Side-chain replacements in a minibinder against a CarD-like protein

The target is a bacterial CarD-like/TRCF RNAP-interacting domain-containing protein.

Target sequence: MNFHTGDTVMHWTYGIGQIVNLEERDLSGSRTLYYAVQARDLTVWVPADGNVGSRLRTPTPKSRFKQLLTILSDPSEPLPEDRLERRTRLLELLSDGRVESLCRLIRDLSAYQKLKAKPMNDNDQMVLKQSRNTLLGEWEFVLSISHAEAEHELHHLLASTPLEIHE

Starting binder sequence: MIELNLAQAKELLKAAAKGEFVIILRRGIENGKRTFHLITQKGDRKFEAYLSERVFKIAFRILKGN

Predicted starting complex, target first:
């Protein structure tokens, strides 16, 4: 749970960034310790208290990351037809934020979309976009590849997925 | 979305720090113009406001510290 200046970290909501400072702030008459995380167009100050682990993690080790990517090519699992149940399931996976959950989310939602052959609703579209961006950002860093290379590999792995298994 | 003046932004930063919210300063572009945002979030509780560029820079210095 301890991070240092220069560390690359994953933020569950805002994706990959770098610790640029560990700072005490006296904003309310008491000093609060914050990690300052620099990402592309924003700076995030995260309290360094007991909740940090739920919002920051280290990048997945390279060999583990490669292993987890194979989930994208595993048979998909069905998603609920009911919009509220599906939203709940997708948000659970997104809030977990780990590579395994993101891969399951992307795989299953992509398969659901192909099966329906109609436009994605706004929630599904937003969740897919965020999960893709988060996964691709970590992928680019961990495997030292370009965005275009990561997108190509994602498309390739998803195209290798067997037809959905229905319950 | 509302814009906060300096006094309002300082009060929000103070309250957010006391409540152990995540605090975000973000730059953006809307309708071709630069925008500056202060965001506070804890779980499902999220608040976002515009800042002037001057207020944004002051807020950044406050959060960065010495």
């Amino acid at each position: 749970m301890n991070f240092h200046t220069g560390d690359t970290v994953m933020h569950w909501t805002y994706g990959i960034g770098q610790i640029v400072n560990l700072e005490e702030r006296d904003l309310s008459g008491s000093r609060t310790l914050y990690y300052a995380v620099q990402a592309r167009d924003l700076t995030v100050w995260v309290p360094a208290d007991g909740n940090v682990g739920s919002r920051l993690r280290t990048p997945t080790p390279k060999s583990r990351f490669k292993q987890l990517l194979t989930i994208l090519s595993d048979p998909s699992e069905p998603l609920p037809e009911d919009r509220l149940e599906r939203r709940t399931r997708l948000l659970e996976l997104l809030s977990d934020g780990r590579v395994e959950s993101l891969c399951r989310l992307i795989r299953d939602l992509s398969a659901y979309q192909k099966l329906k052959a109609k436009p994605m609703n706004d929630n599904d579209q937003m969740v897919l976009k965020q999960s893709r961006n988060t996964l691709l950002g970590e992928w680019e860093f961990v495997l030292s590849i370009s965005h275009a290379e990561a997108e190509h590999e994602l498309h390739h792995l998803l195209a290798s997925t067997p037809l959905e298994i229905h319950e | 979305m509302i814009e906060l003046n300096l006094a309002q932004a300082k009060e929000l930063l103070k309250a957010a720090a006391k409540g152990e919210f995540v605090i975000i300063l973000r730059r953006g572009i809307e309708n071709g113009k630069r925008t500056f945002h202060l965001i506070t979030q804890k779980g499902d509780r999220k608040f976002e406001a515009y800042l002037s560029e001057r207020v944004f820079k002051i807020a950044f210095r406050i959060l960065k510290g010495n």

Every structure and outcome here comes from a computer prediction, and nothing has been measured in a lab.

Q: The starting design is the first running best. What does K18R, in the binder's first helix, do to it?

A: The variant is predicted to bind worse and is dropped. K18 only grazes target S28, yet with arginine the model cannot place the binder with confidence. The charge is unchanged, and so faint a contact does not explain the loss.

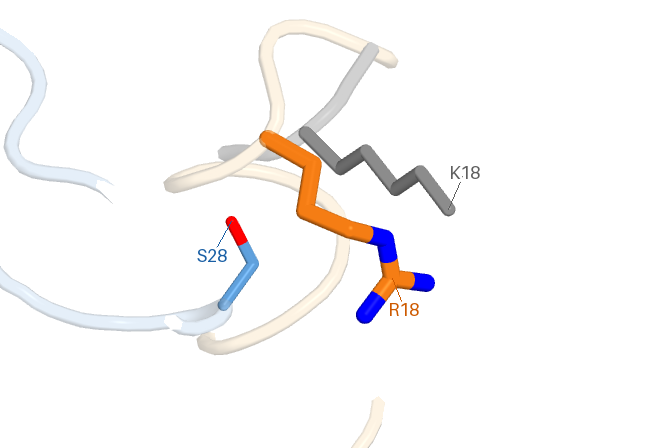
K18R laid onto the earlier pose near target S28, with the old side chain gray, the new one orange and the target's residues blue. Only one of the repeated predictions is pictured each time, with dashes for its possible hydrogen bonds; a bond that most other predictions lack is treated as absent in the text.

Q: How does the binder fare with A17W/F21V, in its first helix and the following loop?

A: It is less likely to bind, by the model, and neither replacement is kept. A17 rests against target L27, and F21 has a backbone hydrogen bond to target Y34. The variant has no reliable placement. Tryptophan may be too large for the alanine's space, but its effect cannot be separated from that of F21V.

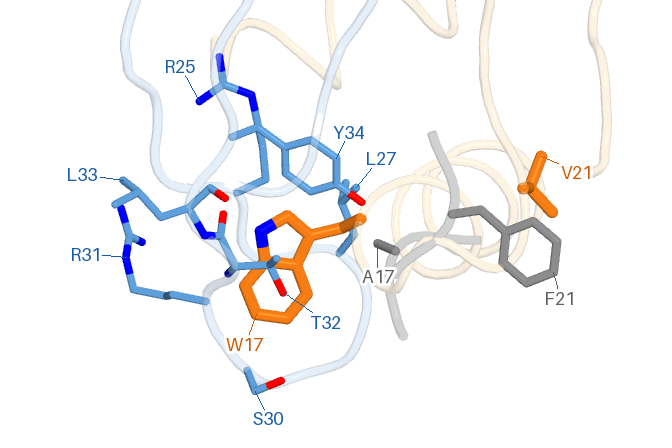
A17W/F21V laid onto the earlier pose, with target residues including R25, L27 and Y34.

Q: What follows from L63E, in the binder's second helix?

A: The modelled interaction gets weaker, so L63 stays. The leucine lies against target W45 and has a backbone hydrogen bond to target R25. With glutamate the binder's position becomes uncertain, probably because a carboxylate is a poor substitute for a nonpolar group covering a tryptophan ring.

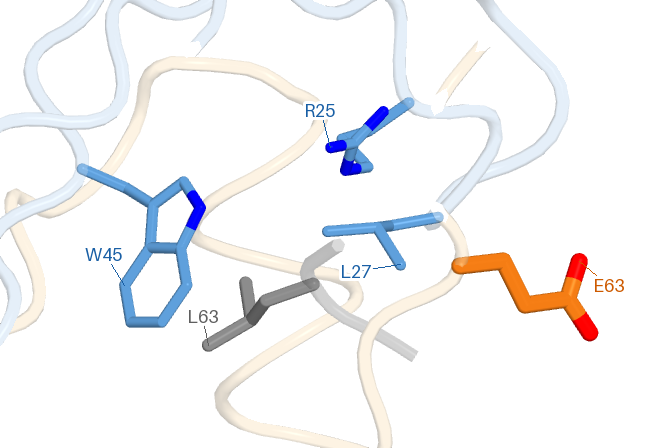
L63E overlaid on the earlier pose beside target R25, L27 and W45.

Q: Is K14W, in the binder's first helix, expected to help or hurt?

A: It is expected to hurt and is set aside. K14 leans on target L27, whereas the tryptophan variant yields no trustworthy complex. A rigid, bulky ring may fit badly where a flexible chain can adapt, even beside a hydrophobic partner.

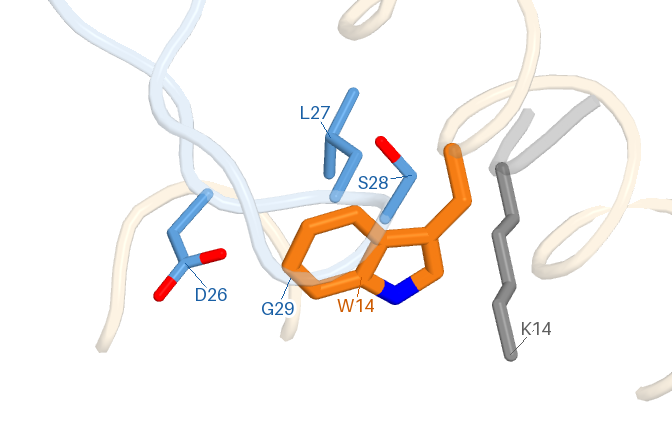
K14W overlaid on the earlier pose beside target D26, L27, S28 and G29.

Q: What is the effect of L13I, one position earlier in that helix?

A: The design is predicted to bind better and becomes the running best. Both leucine and isoleucine only brush target L27, so the contacts do not account for the gain. Branching closer to the backbone might alter how the helix sits.

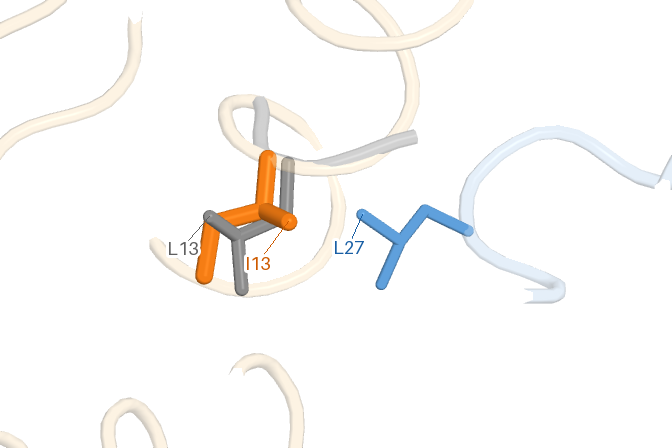
L13I in the binder, next to target L27.

Q: With I13 in place, what does V22D do in the binder's first strand?

A: The modelled interaction gets much stronger, and D22 is carried forward. Valine makes only glancing contact with target V44, W45 and P47. Aspartate forms a salt bridge with target R55, hydrogen-bonds to target H11 and sits against V44. The likely reason for the gain is that a short acidic side chain satisfies polar partners that valine cannot. Elsewhere, binder E20 gains a backbone hydrogen bond to target R55 and binder Q41 gains a hydrogen bond and packing with target T13, while binder F60 leaves target T43.

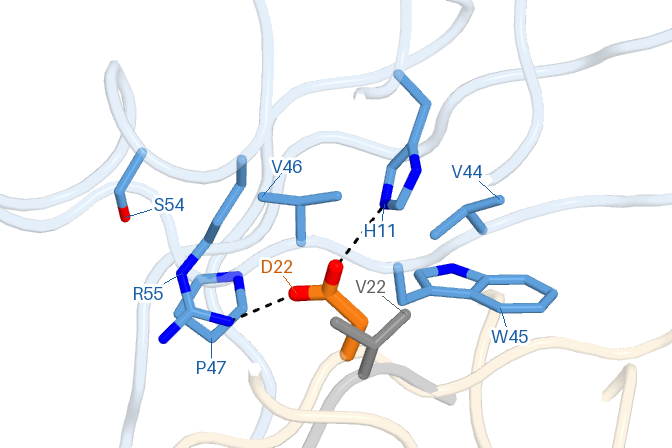
V22D among target residues including H11, V44 and R55.

Q: What happens with K46V/K64Y, in the binder's third strand and second helix?

A: This pair is predicted to be strongly deleterious, and both lysines stay. K46 barely reaches target Y14, and K64 skims target N21, E23, R25 and W45. The model cannot settle on a position for the variant. Such light contacts do not explain so large a loss, and neither replacement can be blamed alone.

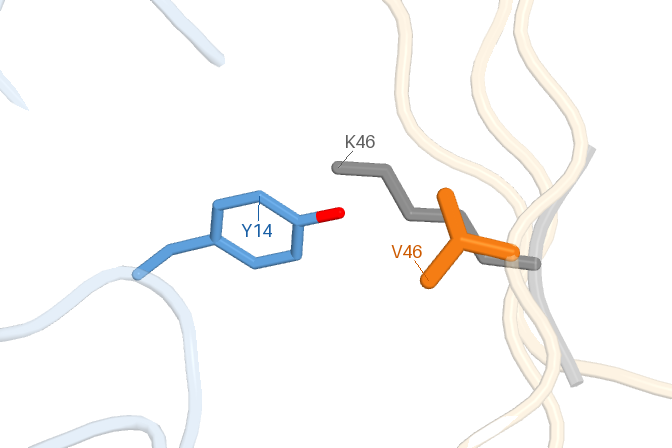
K46V laid onto the earlier pose near target Y14.

Q: How does binder K14R, in the first helix, compare with the running best?

A: It is predicted to be neutral, so K14 remains. In the running best the lysine lies against target S28, and arginine does the same. Taken with K14W, this suggests that the position accepts a long, flexible, positive side chain more readily than a large ring.

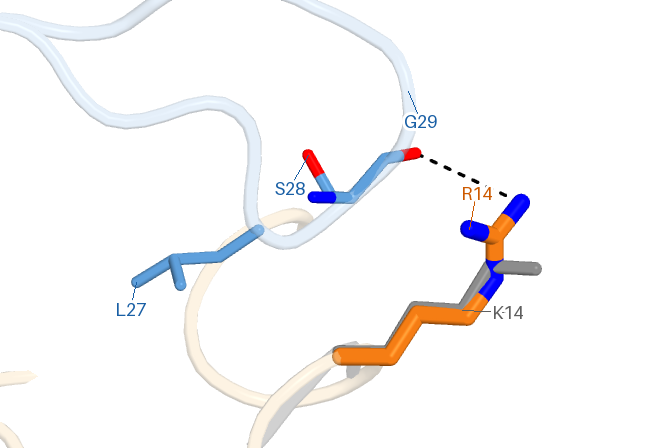
K14R beside target L27, S28 and G29.

Q: What does D22Y do in the binder's first strand?

A: The variant is far less likely to bind, by the model, and D22 is retained. Tyrosine presses against target H11, V44, V46, P47 and R55, but gives up the hydrogen bond to H11 and the salt bridge. Also lost are binder I13's packing on target L27 and the hydrogen bonds from binder E20 to target R55 and binder Q41 to target T13. Broad packing apparently cannot replace matched charge and hydrogen bonding here.

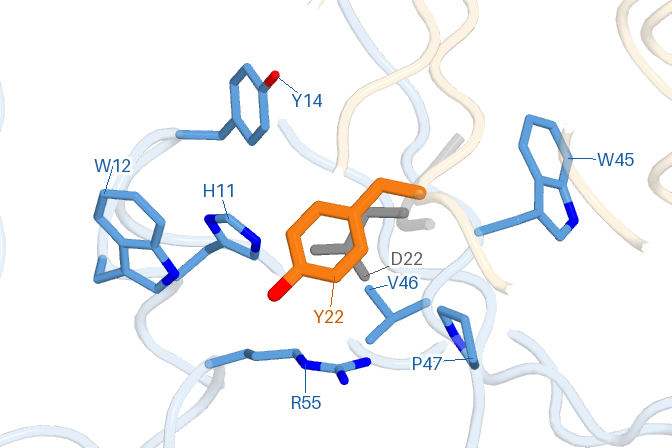
D22Y among target residues including H11, V46, P47 and R55.

Q: What comes of I23V, the next residue along that strand?

A: Predicted binding is worse, so I23 stays. Either residue makes the same backbone-to-backbone hydrogen bond with target W45, which leaves the result unexplained by the contacts. Isoleucine's extra carbon may help fill space around the strand.

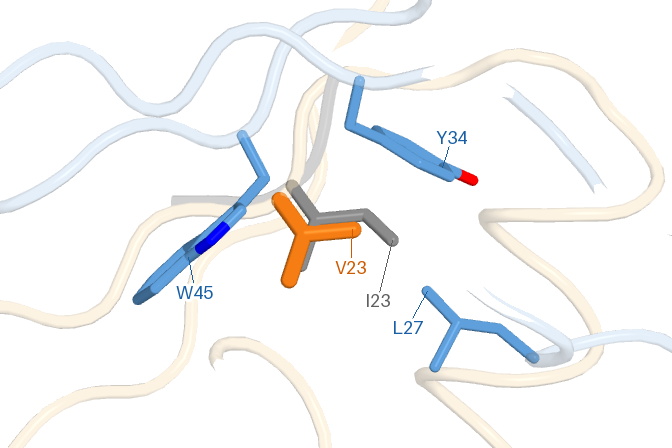
I23V with target L27, Y34 and W45.

Q: How does the model respond to I24Q, also in the binder's first strand?

A: The modelled interaction gets much weaker, and the replacement is dropped. I24 nestles against target Y14, L42 and V44, while the glutamine variant cannot be placed reliably. A polar amide probably suits this hydrophobic patch poorly, since burying it means giving up hydrogen bonds to water.

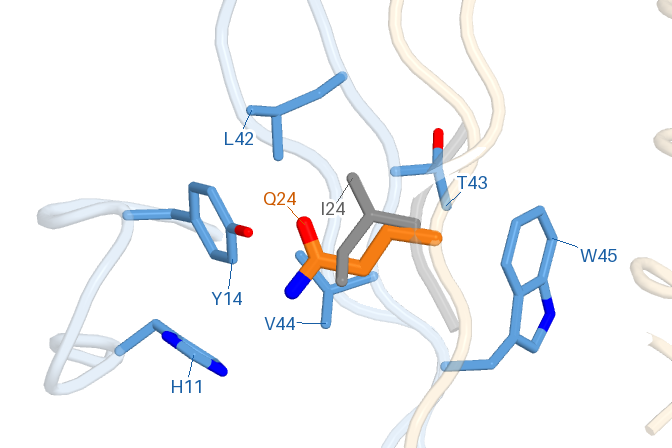
I24Q laid onto the earlier pose, with target residues including Y14, L42 and V44.

Q: What does E20D change, in the loop before the binder's first strand?

A: Predicted binding stays about the same, as does the running best. Both residues make a backbone hydrogen bond to target R55, and both hold a negative charge near target D49. Shortening the side chain seems to leave any repulsion in place.

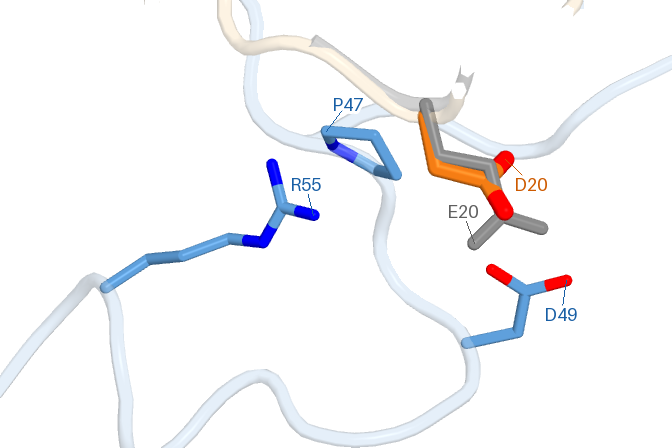
E20D near target P47, D49 and R55.

Q: What is the result of E20G/D44F, in two of the binder's loops?

A: The design is more likely to bind, by the model, and both replacements enter the running best. G20 keeps the backbone hydrogen bond to target R55 while removing the like charge near target D49. D44 has no steady target contact, whereas F44 lies against target W12, L91, L94 and S95. Less repulsion and new hydrophobic packing are both plausible causes, and this trial does not separate them.

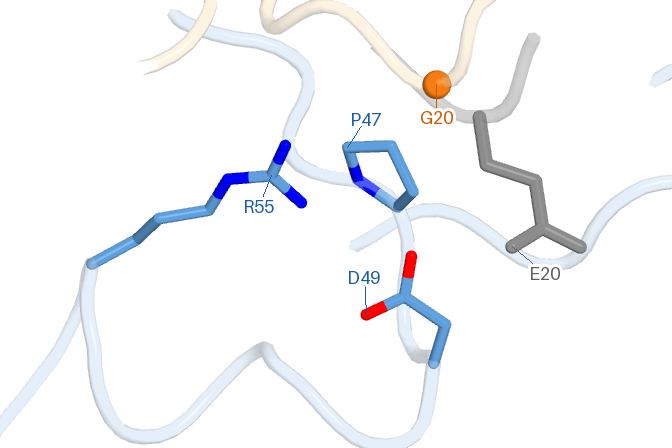
E20G near target P47, D49 and R55.

Q: On this background, how does binder D22N fare in the first strand?

A: It is predicted to be deleterious, so D22 stays. Asparagine keeps the hydrogen bond to target H11 and the contact with target V44, but loses the salt bridge to target R55 and packing on target V46. Binder F44 also slips off target L94. Since asparagine is nearly the same shape as aspartate, the charge appears to matter, in agreement with the valine and tyrosine results.

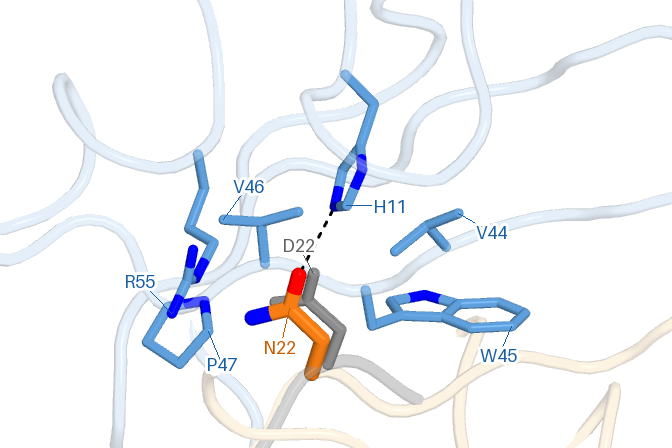
D22N among target residues including H11, V44, V46 and R55.

Q: What happens with F21H/I24Y, in the binder's first strand and the loop before it?

A: The variant is predicted to bind far worse and is discarded. F21 grazes target W45, P47 and R55, and histidine grazes just W45 and P47. Y24 keeps isoleucine's packing partners, target Y14, L42 and V44, and adds a hydrogen bond to target T13. However, binder G20 loses its backbone bond to R55, and binder D22 its packing on V44. The larger ring may displace the strand, though F21H could also contribute.

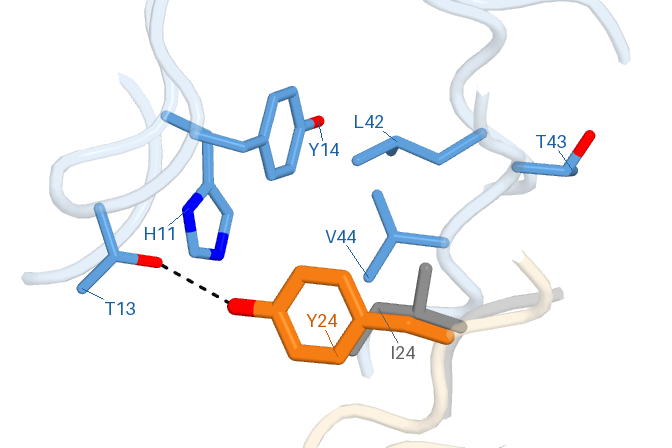
I24Y with target residues including T13, Y14, L42 and V44.

Q: Is Q41E, in the binder's second strand, expected to help or hurt?

A: It is expected to hurt, and Q41 is retained. Glutamate preserves glutamine's hydrogen bonds and packing with target T13 and Y14. The difference appears at binder F44, which comes away from target W12, L91 and L94. The added charge may shift the neighbouring loop even though its own contacts survive.

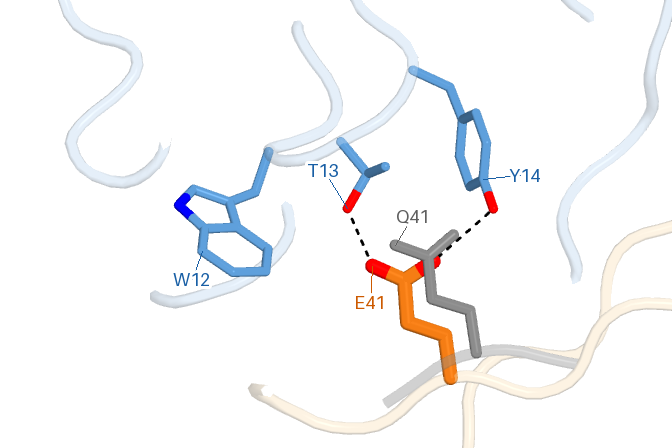
Q41E beside target W12, T13 and Y14.

Q: What does F44D/K64S do, in a binder loop and the second helix?

A: The modelled interaction gets weaker, so neither replacement is kept. S64 maintains the backbone hydrogen bond that K64 now makes to target R25. D44 only brushes target W12, giving up phenylalanine's packing on target W12, L91, L94 and S95. Losing that patch is the likelier cause, although K64S cannot be ruled out.

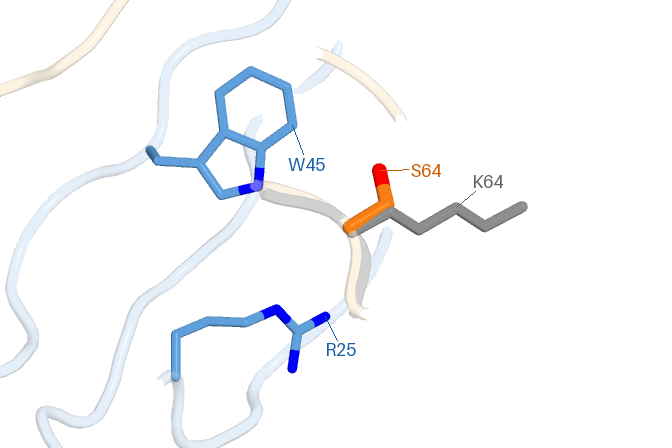
K64S beside target R25 and W45.

Q: How does K18N, in the binder's first helix, affect the running best?

A: The variant is about as likely to bind, by the model, and K18 remains. Asparagine turns a faint contact with target S28 into a hydrogen bond. That bond may earn little because it merely replaces bonds to water.

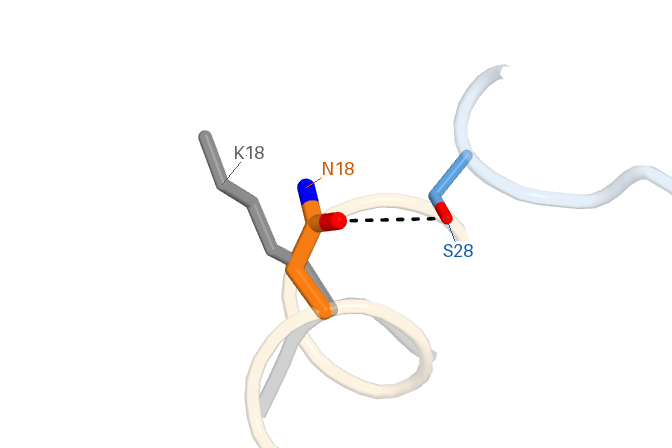
K18N next to target S28.

The best design overall carries L13I/E20G/V22D/D44F. It is predicted to bind far better than the start, and the model is confident of its interface.

Final binder sequence: MIELNLAQAKELIKAAAKGGFDIILRRGIENGKRTFHLITQKGFRKFEAYLSERVFKIAFRILKGN

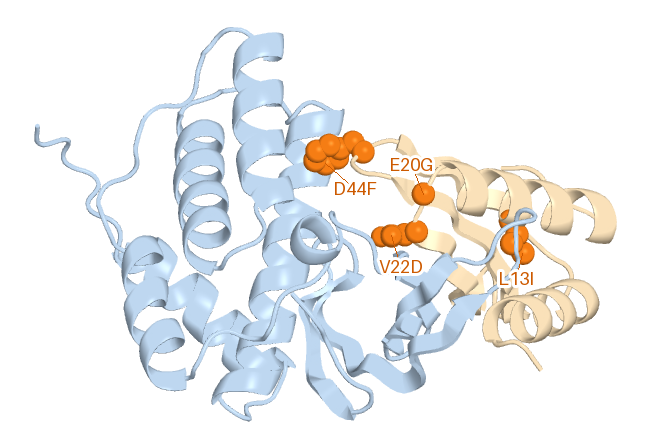
The whole final complex, with the target pale blue, the binder pale orange and the side chains that differ from the start as orange spheres.

For this target, the predictions favor a binder whose first strand pairs with the target's backbone, through binder I23, L25 and R27 to target W45, T43 and D41. On that strand they favor aspartate at 22, facing target H11 and R55, over valine, asparagine or tyrosine. They also prefer isoleucine to valine at 23, and favor a compact hydrophobic isoleucine at 24 against target Y14, L42 and V44.

Around the strand, the model favors neutral glutamine at binder 41 for target T13 and Y14, leucine at binder 63 against target W45, and isoleucine at binder 13 near target L27. Glycine at binder 20, which puts no acid near target D49, and phenylalanine at binder 44, which covers the patch around target W12 and L91, are favored as a pair. Binder 14 tolerates lysine or arginine, and binder 18 lysine or asparagine.

The predictions argue against a polar amide at binder 24, glutamate at 41 or 63, tryptophan at 14 and arginine at 18, and against the combinations A17W/F21V, K46V/K64Y, F21H/I24Y and F44D/K64S. They also argue against trading the salt bridge to target R55 for broader packing.